# Shaping a nanobody against a bacterial acyl carrier protein

The target was the acyl carrier protein of Brochothrix thermosphacta, from a family of small, acidic proteins that carry growing acyl chains between enzymes.

Target sequence: MENEIKQIISDVSKVAMTEVHEDAELGNDLAIDSLDLLDVVTELEKKYQIDIPAEDMTDFITVKDIITAVQNTVKSNE

Starting nanobody (VHH): QVQLQESGGGLVQAGGSLRLSCAASRSISSFILLNWYRQPPGMQRELVATIDSRGRTAYADSVKGRFTISRDRARNTVYLQMNSLKPEDTGVYYCNALTWDEDKGQFVLYWGQGTQVTVSS

The predicted pose of the binder on its target:
């Protein structure tokens, strides 16, 4: 799951997979803008057949925050 | 700070139409997502419609073909056109906006106070 999420971030944001580590800040380190982030979320929702709540997006600062949100949302849908 | 104010709710007969408005205190062109939610009586709040900053829209299955979300950037307003209304559409309708707060360096979600929609049979 974690590596799959990182790959989606890499593909959508056109950032090398080697730069997509857990502690990387989405804006400051990876230069991901809000539209790219929305596209990432959309692809993750499709892949895992989930709806990520907009209130969870307010916590998205690092790559780890996205991974955690997907993991939590998948568990809630089980 | 962003303030959102809904208007346009009311009582309408089944089959009727309403247009809800959500006025924002600053430019909606900078918002990432603008959403309409509704809370039916005694139920959890549910997403109804969304529009992103690129103009892409999505709808709950229960409202597809009947509801249309749109925006007027010049008026800083998001609309929800509700046609062919059913009693099941009754509830409090909320707009919200996902934004980027430069002072906090994070995404922030703002909610309106809600407007009541009542659809009578």
């Amino acid at each position: 799951m974690e590596n799959e999420i990182k790959q989606i971030i890499s593909d959508v944001s056109k950032v090398a997979m080697t730069e997509v580590h857990e502690d990387a800040e989405l804006g400051n380190d990876l230069a991901i803008d809000s539209l790219d982030l929305l596209d990432v979320v959309t692809e993750l929702e499709k892949k895992y057949q989930i709806d990520i709540p907009a209130e969870d997006m307010t916590d998205f600062i690092t790559v780890k925050d996205i991974i955690t949100a997907v993991q939590n949302t998948v568990k809630s849908n089980e | 700070q962003v303030q959102l104010q809904e208007s346009g709710g009311g009582l309408v007969q089944a089959g009727g139409s309403l247009r809800l408005s959500c006025a924002a205190s600053r430019s909606i062109s900078s918002f990432i997502l603008l959403n309409w939610y509704r809370q039916p009586p005694g139920m959890q709040r549910e997403l109804v419609a969304t529009i992103d900053s690129r103009g892409r829209t999505a709808y709950a299955d229960s409202v597809k073909g009947r509801f249309t979300i749109s925006r007027d950037r010049a008026r800083n307003t998001v609309y929800l056109q509700m046609n062919s209304l059913k009693p099941e559409d009754t509830g409090v309708y909320y707009c919200n906006a996902l934004t980027w707060d430069e002072d906090k360096g994070q995404f922030v979600l703002y909610w309106g106070q809600g407007t009541q929609v009542t659809v009578s049979s």

The site on the target was mostly helical, spanning Ser34 to Glu45 and Ala54 to Thr58, with loop residues Ile50, Asp51 and Ile61 alongside. It mixed acidic side chains with hydrophobic ones such as Leu35, Leu37, Leu38 and Met57. Numbering is sequential along each chain and follows no antibody scheme.

All structures were predictions, and effects on binding were computed from them rather than measured. Each round made one or two swaps in the reference, meaning the best nanobody so far. The first reference was the starting design, which the prediction could not place reliably on the target.

## The three binding loops

Round 1 combined p.Arg54Lys in CDR2 with p.Leu109Ile in CDR3, and predicted affinity was lower. Both swaps were conservative, keeping a positive charge and a hydrophobic side chain respectively. With neither design reliably placed, no contact could explain the drop, and the starting design remained the reference.

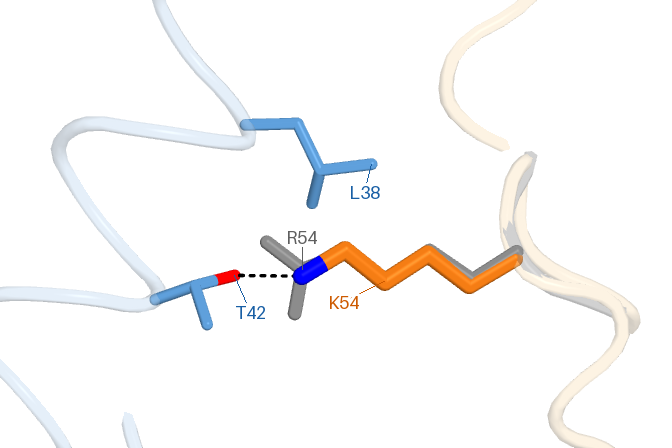
The p.Arg54Lys swap near target Leu38 and Thr42, with the old binder laid onto the new pose, the old side chain gray, the new one orange and target residues blue. Dashes in these pictures mark polar contacts in a single prediction; the text counts only contacts that most of the models share.

In round 2, p.Asp52Ile and p.Ser53Met came out behind in the prediction. They replaced small polar side chains in CDR2 with hydrophobic ones, but the binding position stayed uncertain and the pair was dropped.

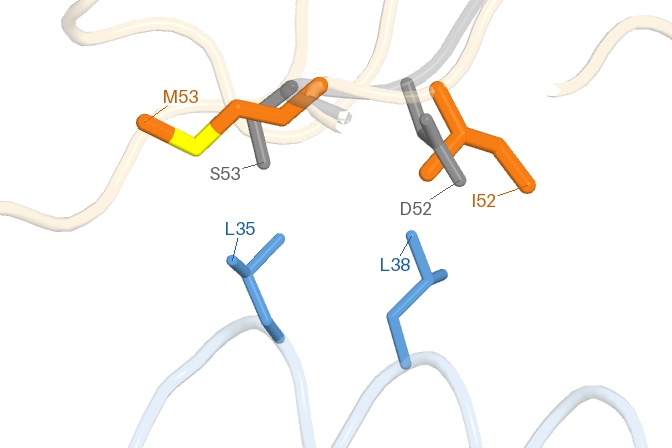
The p.Asp52Ile and p.Ser53Met swaps with target Leu35 and Leu38.

Round 3 paired p.Asn35Arg in CDR1 with p.Leu109Ile, and the pair lowered predicted affinity. A positive charge might seem a natural match for an acidic target, yet this design found no dependable orientation either.

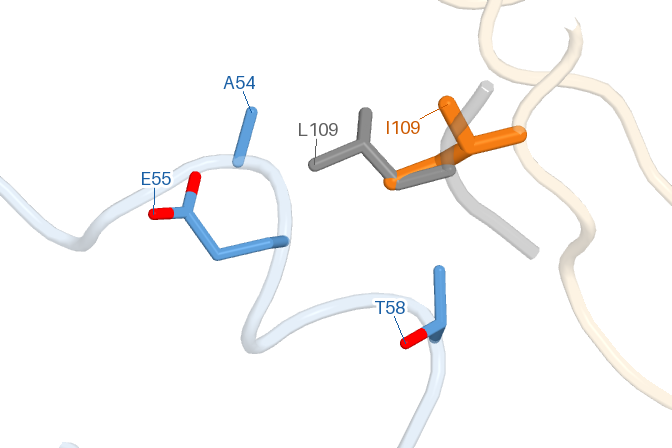
The p.Leu109Ile swap with target Ala54, Glu55 and Thr58.

Round 4 tested p.Phe107Ile alone, which fell behind in the prediction. A flat aromatic ring in CDR3 became a smaller, branched side chain, though the models were too uncertain to show what that cost.

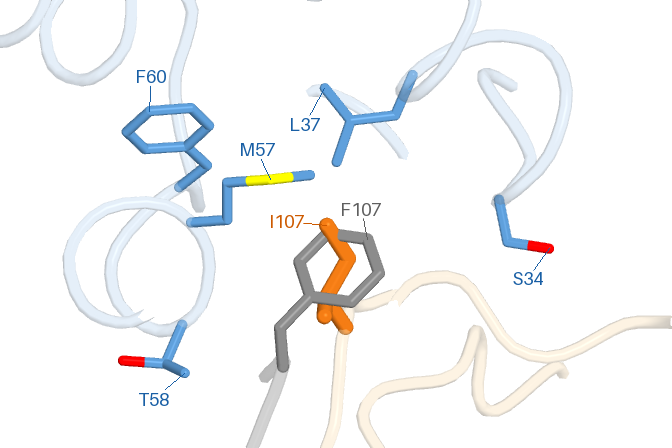
The p.Phe107Ile swap with target Ser34, Leu37, Met57, Thr58 and Phe60.

With p.Ile32Leu in CDR1 and p.Ser53Ala in CDR2, round 5 gave lower predicted affinity. One swap moved a side-chain branch and the other removed a hydroxyl. The complex remained ill defined, leaving the loss unexplained.

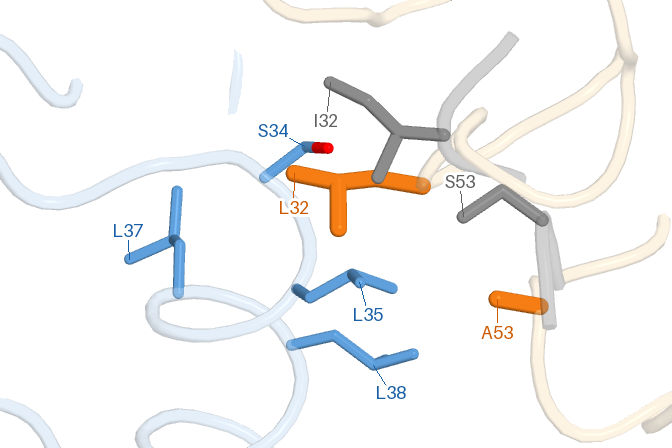
The p.Ile32Leu and p.Ser53Ala swaps with target Ser34, Leu35, Leu37 and Leu38.

Round 6 made p.Phe107Leu, and this design trailed the reference in the prediction. Like isoleucine, leucine kept the hydrophobic character without the ring. That hinted that shape mattered here, although there were no trustworthy contacts to confirm it.

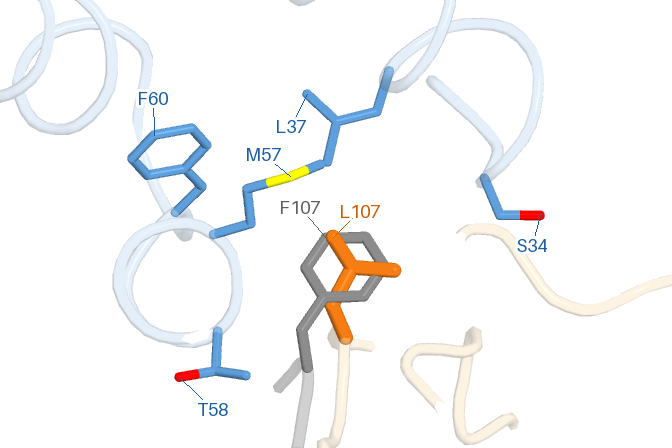
The p.Phe107Leu swap with target Ser34, Leu37, Met57, Thr58 and Phe60.

Round 7 brought p.Ile32Asn together with p.Phe107Arg, and predicted affinity fell. Two hydrophobic side chains became polar, one of them charged. The nanobody still had no settled position, and the effects could not be separated.

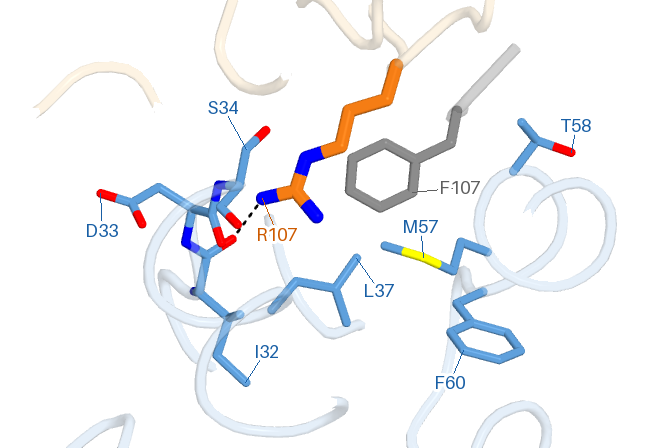
The p.Phe107Arg swap with target Ile32, Asp33, Ser34, Leu37, Met57, Thr58 and Phe60.

In round 8, p.Arg54Lys on its own came out behind in the prediction. Lysine keeps arginine's charge but lacks its broad, hydrogen-bonding guanidinium group. That difference may have mattered, though neither model was firm enough to tell.

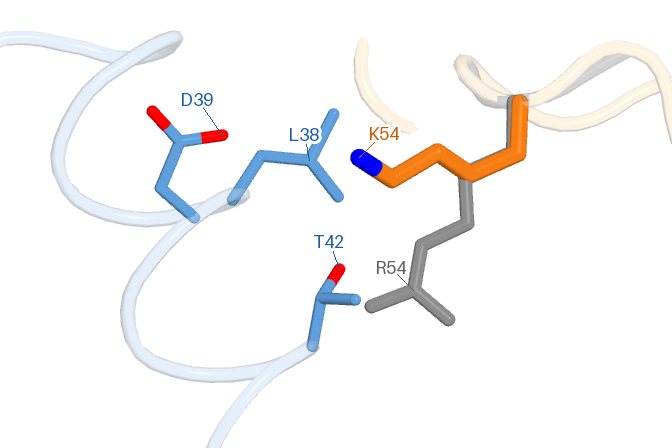
The p.Arg54Lys swap near target Leu38, Asp39 and Thr42, with the old binder laid onto the new pose.

## CDR2, its neighbours and the target's helices

Round 9 combined p.Ala58Lys in CDR2 with p.Asp103Ser in CDR3, and predicted affinity was far higher. The nanobody now took up a defined position, with its Lys58 forming salt bridges to target Glu45 and Asp51, acids that alanine could not have paired with. Binder Ser103 made no lasting contact.

The lysine offered the more visible explanation, but removing a negative charge could also have helped against an acidic target. Both swaps entered the new reference.

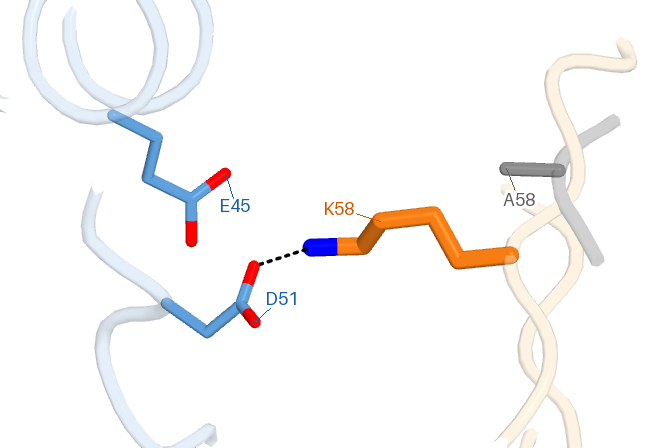
The p.Ala58Lys swap with target Glu45 and Asp51.

Round 10 tried p.Asp52Met, which came out far behind in the prediction. Binder Asp52 had rested against target Leu38, and with methionine the complex lost its defined arrangement. A hydrophobic residue might have looked the better partner for leucine, but perhaps the short, charged aspartate helped hold CDR2 in shape. The swap was discarded.

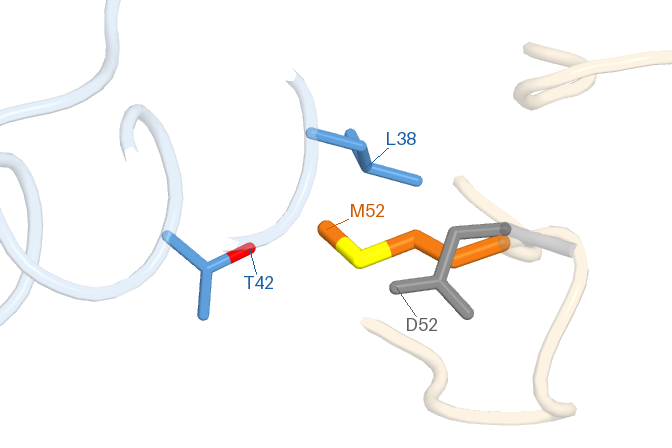
The p.Asp52Met swap with target Leu38 and Thr42.

In round 11, p.Ser53Ile and p.Val108Ala raised predicted affinity. Binder Ser53 had only grazed target Leu35 and Leu38, whereas Ile53 sat firmly against Leu35, a plausible gain from matching hydrophobic surfaces. Binder position 108 brushed target Thr58 both before and after. Neither swap was tested alone, and both were carried forward.

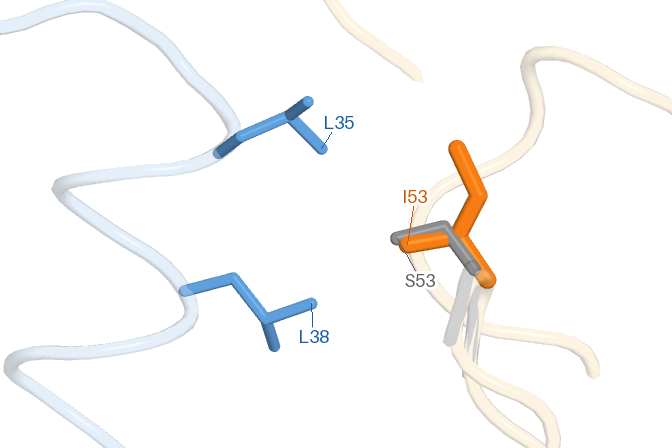
The p.Ser53Ile swap with target Leu35 and Leu38.

Round 12 made p.Leu33Ile in CDR1 and p.Leu98Gly in CDR3, and predicted affinity was much lower. Binder Leu33 had lightly touched target Leu38 and Met57, while binder Leu98 had lain against Met57. The variant could no longer be placed reliably. Glycine removed a hydrophobic side chain and may have loosened the loop, although the isoleucine could have contributed. The reference stood.

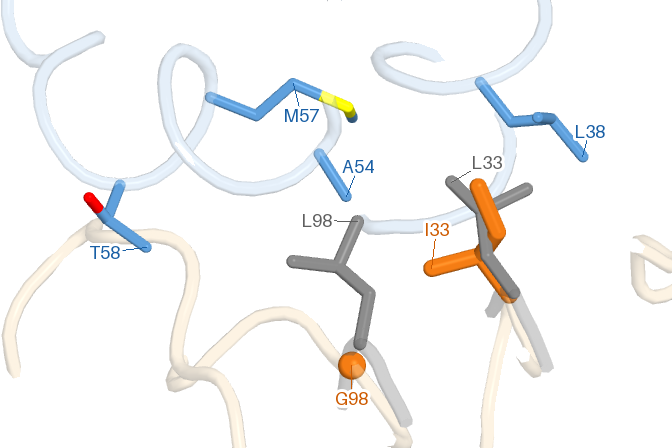
The p.Leu33Ile and p.Leu98Gly swaps with target Leu38, Ala54, Met57 and Thr58.

Round 13 paired p.Arg54Gln with p.Ala108Gly and fell far behind in the prediction. Binder Arg54 had formed a salt bridge with target Asp39, which neutral glutamine could not reproduce, and binder Ala108 had just reached target Thr58. The binding position became uncertain again, possibly through the lost charge, a floppier CDR3, or both. Neither swap was kept.

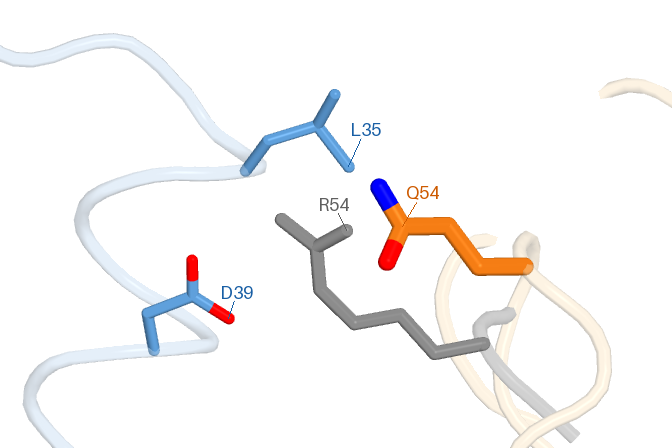
The p.Arg54Gln swap with target Leu35 and Asp39.

With p.Asp52Asn and p.Lys58Ser in round 14, predicted affinity dropped sharply. Binder Asn52 only skimmed target Leu38, and Ser58 had no steady partner where lysine had bridged to target Glu45 and Asp51.

The losses spread beyond the swapped positions. Binder Arg56 gave up its salt bridge to target Asp39 and its packing against Thr42, and binder Gln106 lost its hydrogen bond to the backbone of target Thr58. This suggested that the contacts depended on one another, and the pair was rejected.

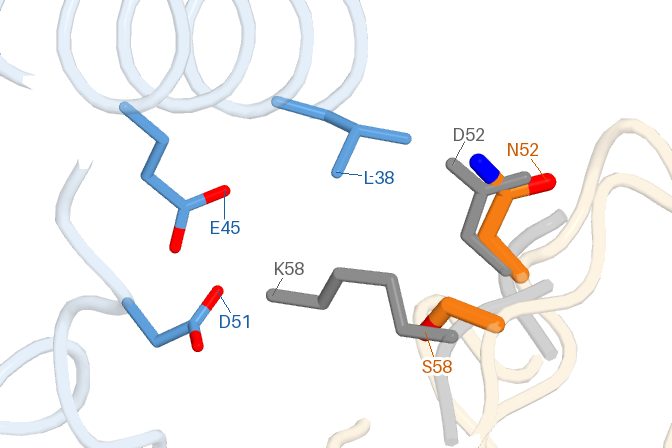
The p.Lys58Ser and p.Asp52Asn swaps with target Leu38, Glu45 and Asp51.

## CDR1 and the charged side of the interface

Round 15 introduced p.Ser30Asp and p.Leu34Met in CDR1, and the design came out ahead in the prediction. Neither position held a steady target contact before or after. Instead, binder Leu33 settled against target Leu38 and Met57, and framework Leu47 against target Asp51, while binder Gln106 lost its hydrogen bond to the target backbone at Thr58. The benefit was probably indirect, through a shift in how the nanobody sat. This design became the reference.

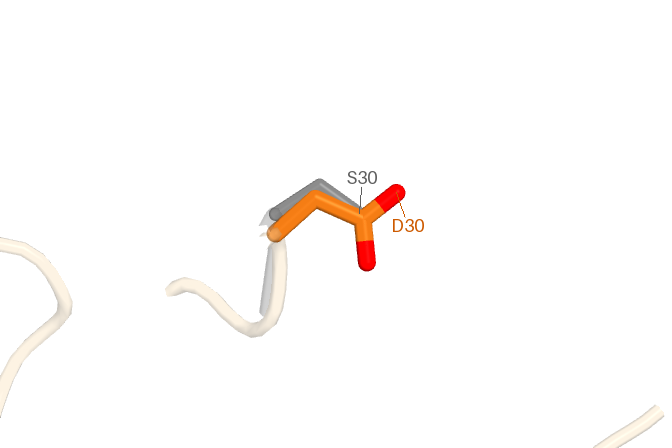
The p.Ser30Asp swap, with no target residue close enough to be drawn.

In round 16, p.Asp52Leu and p.Lys58Gln gave far lower predicted affinity. Binder Asp52 had lain against target Leu38 and Lys58 had paired with target Glu45 and Asp51, but the variant had no reliable placement. Glutamine offers length without charge, so the result fitted a need for a positive group there. Since replacing Asp52 alone had already been costly, the blame could not be assigned. Both swaps were dropped.

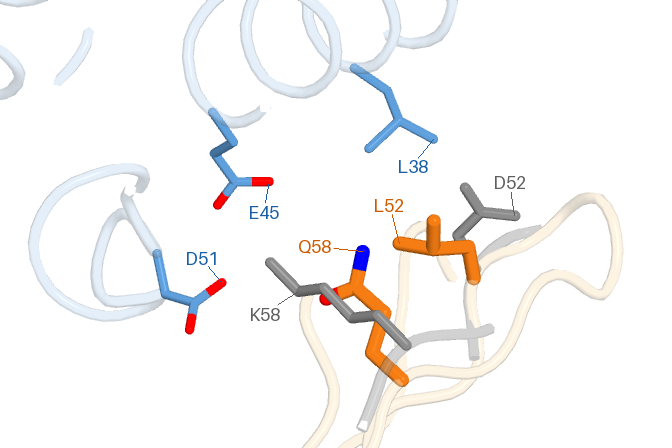
The p.Lys58Gln and p.Asp52Leu swaps with target Leu38, Glu45 and Asp51.

## The loops around target Leu37 and Met57

Round 17 tested p.Phe107Tyr, which came out far behind in the prediction. Binder Phe107 had nestled against target Leu37, Met57 and Thr58. Tyrosine kept Leu37 and reached Ser34, but let go of Met57 and Thr58. The added hydroxyl presumably suited this largely hydrophobic patch poorly and displaced the ring, so phenylalanine stayed.

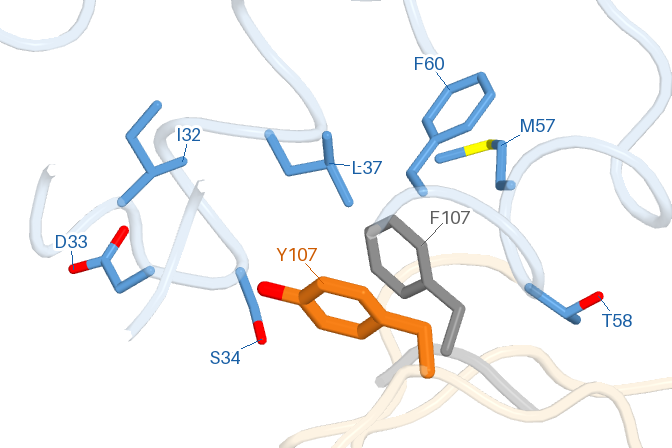
The p.Phe107Tyr swap with target Ile32, Asp33, Ser34, Leu37, Met57, Thr58 and Phe60.

Round 18 made p.Asn35Gln in CDR1, and predicted affinity was higher. The amide side chain grew by one carbon but still only brushed target Ala54, so its own contact did not explain the gain. Elsewhere, binder Arg56 acquired a hydrogen bond to target Thr42 and binder Trp100 came against target Leu37, while binder Leu33 lost its hold on target Leu38 and Met57. This apparently favorable exchange of contacts was carried into the reference.

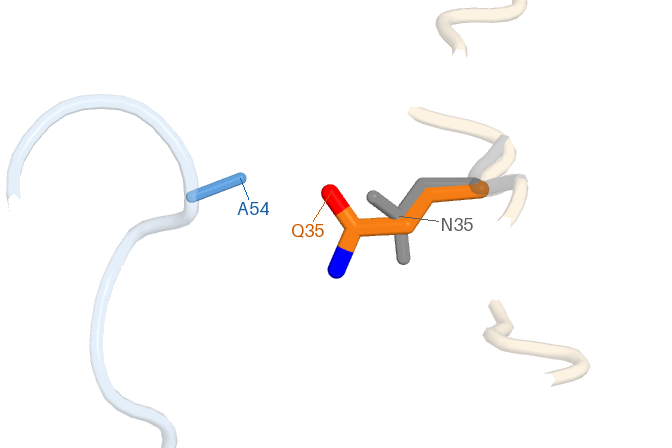
The p.Asn35Gln swap with target Ala54.

Round 19 combined p.Arg54Asn with p.Phe107Ile, and predicted affinity was far lower. Binder Asn54 merely grazed target Leu38 where arginine had formed a salt bridge to Asp39. Binder Ile107 kept target Met57 and Thr58 but no longer covered Leu37.

Binder Ile32 gained contact with target Ser34, while binder Trp100 lost it, and binder Arg56 lost both its hydrogen bond and its packing at target Thr42. The missing charge and the smaller hydrophobic surface probably both hurt, and the pair was discarded.

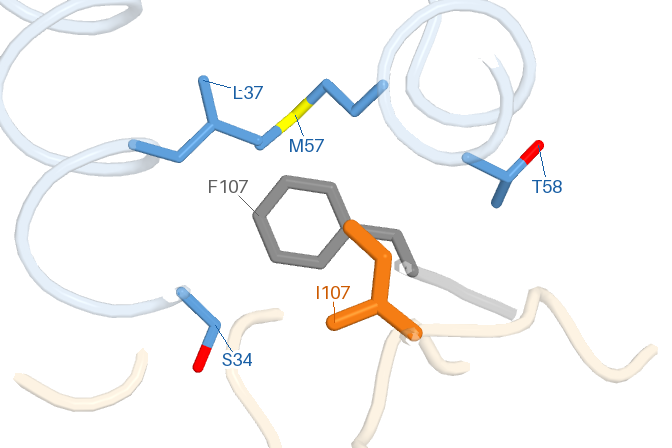
The p.Phe107Ile swap with target Ser34, Leu37, Met57 and Thr58.

## The whole interface

The best design was that of round 18, which came out far ahead of the start in the prediction and had a well-defined modelled interface. It carried p.Ser30Asp, p.Leu34Met, p.Asn35Gln, p.Ser53Ile, p.Ala58Lys, p.Asp103Ser and p.Val108Ala.

Final sequence: QVQLQESGGGLVQAGGSLRLSCAASRSISDFILMQWYRQPPGMQRELVATIDIRGRTKYADSVKGRFTISRDRARNTVYLQMNSLKPEDTGVYYCNALTWDESKGQFALYWGQGTQVTVSS

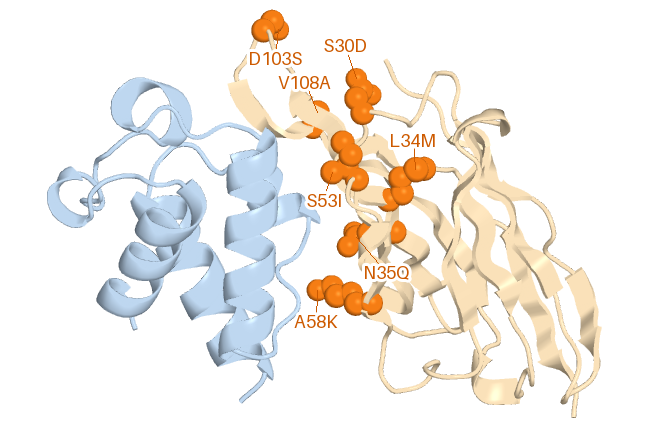
The whole final complex, with the target pale blue, the binder pale orange and side chains that differ from the start as orange spheres.

The predictions favored long, positive side chains in CDR2 facing the target's acids. Binder Arg54 and Arg56 paired with target Asp39, Arg56 also hydrogen-bonded to Thr42, and binder Lys58 bridged to target Glu45 and Asp51. Beside them, binder Ile53 covered target Leu35, binder Ile32 and Asp52 met target Leu38, and framework Leu47 lay against target Asp51.

In CDR3, the models favored bulky hydrophobic residues. Binder Phe107 spanned target Leu37, Met57 and Thr58, supported by Leu98 on target Met57, Trp100 on target Ser34 and Leu37, and Leu109 on target Ala54 and Glu55. Binder Gln106 added a polar anchor, hydrogen-bonding to the backbone of target Thr58 and resting against Ile61.

The predictions argued against replacing binder Asp52 or Phe107, even with close relatives, and against neutralizing Arg54 or Lys58 or putting glycine at 98 or 108, although much of that evidence came from paired swaps. They favored keeping these charged and hydrophobic anchors while making modest changes around them, such as glutamine at binder position 35.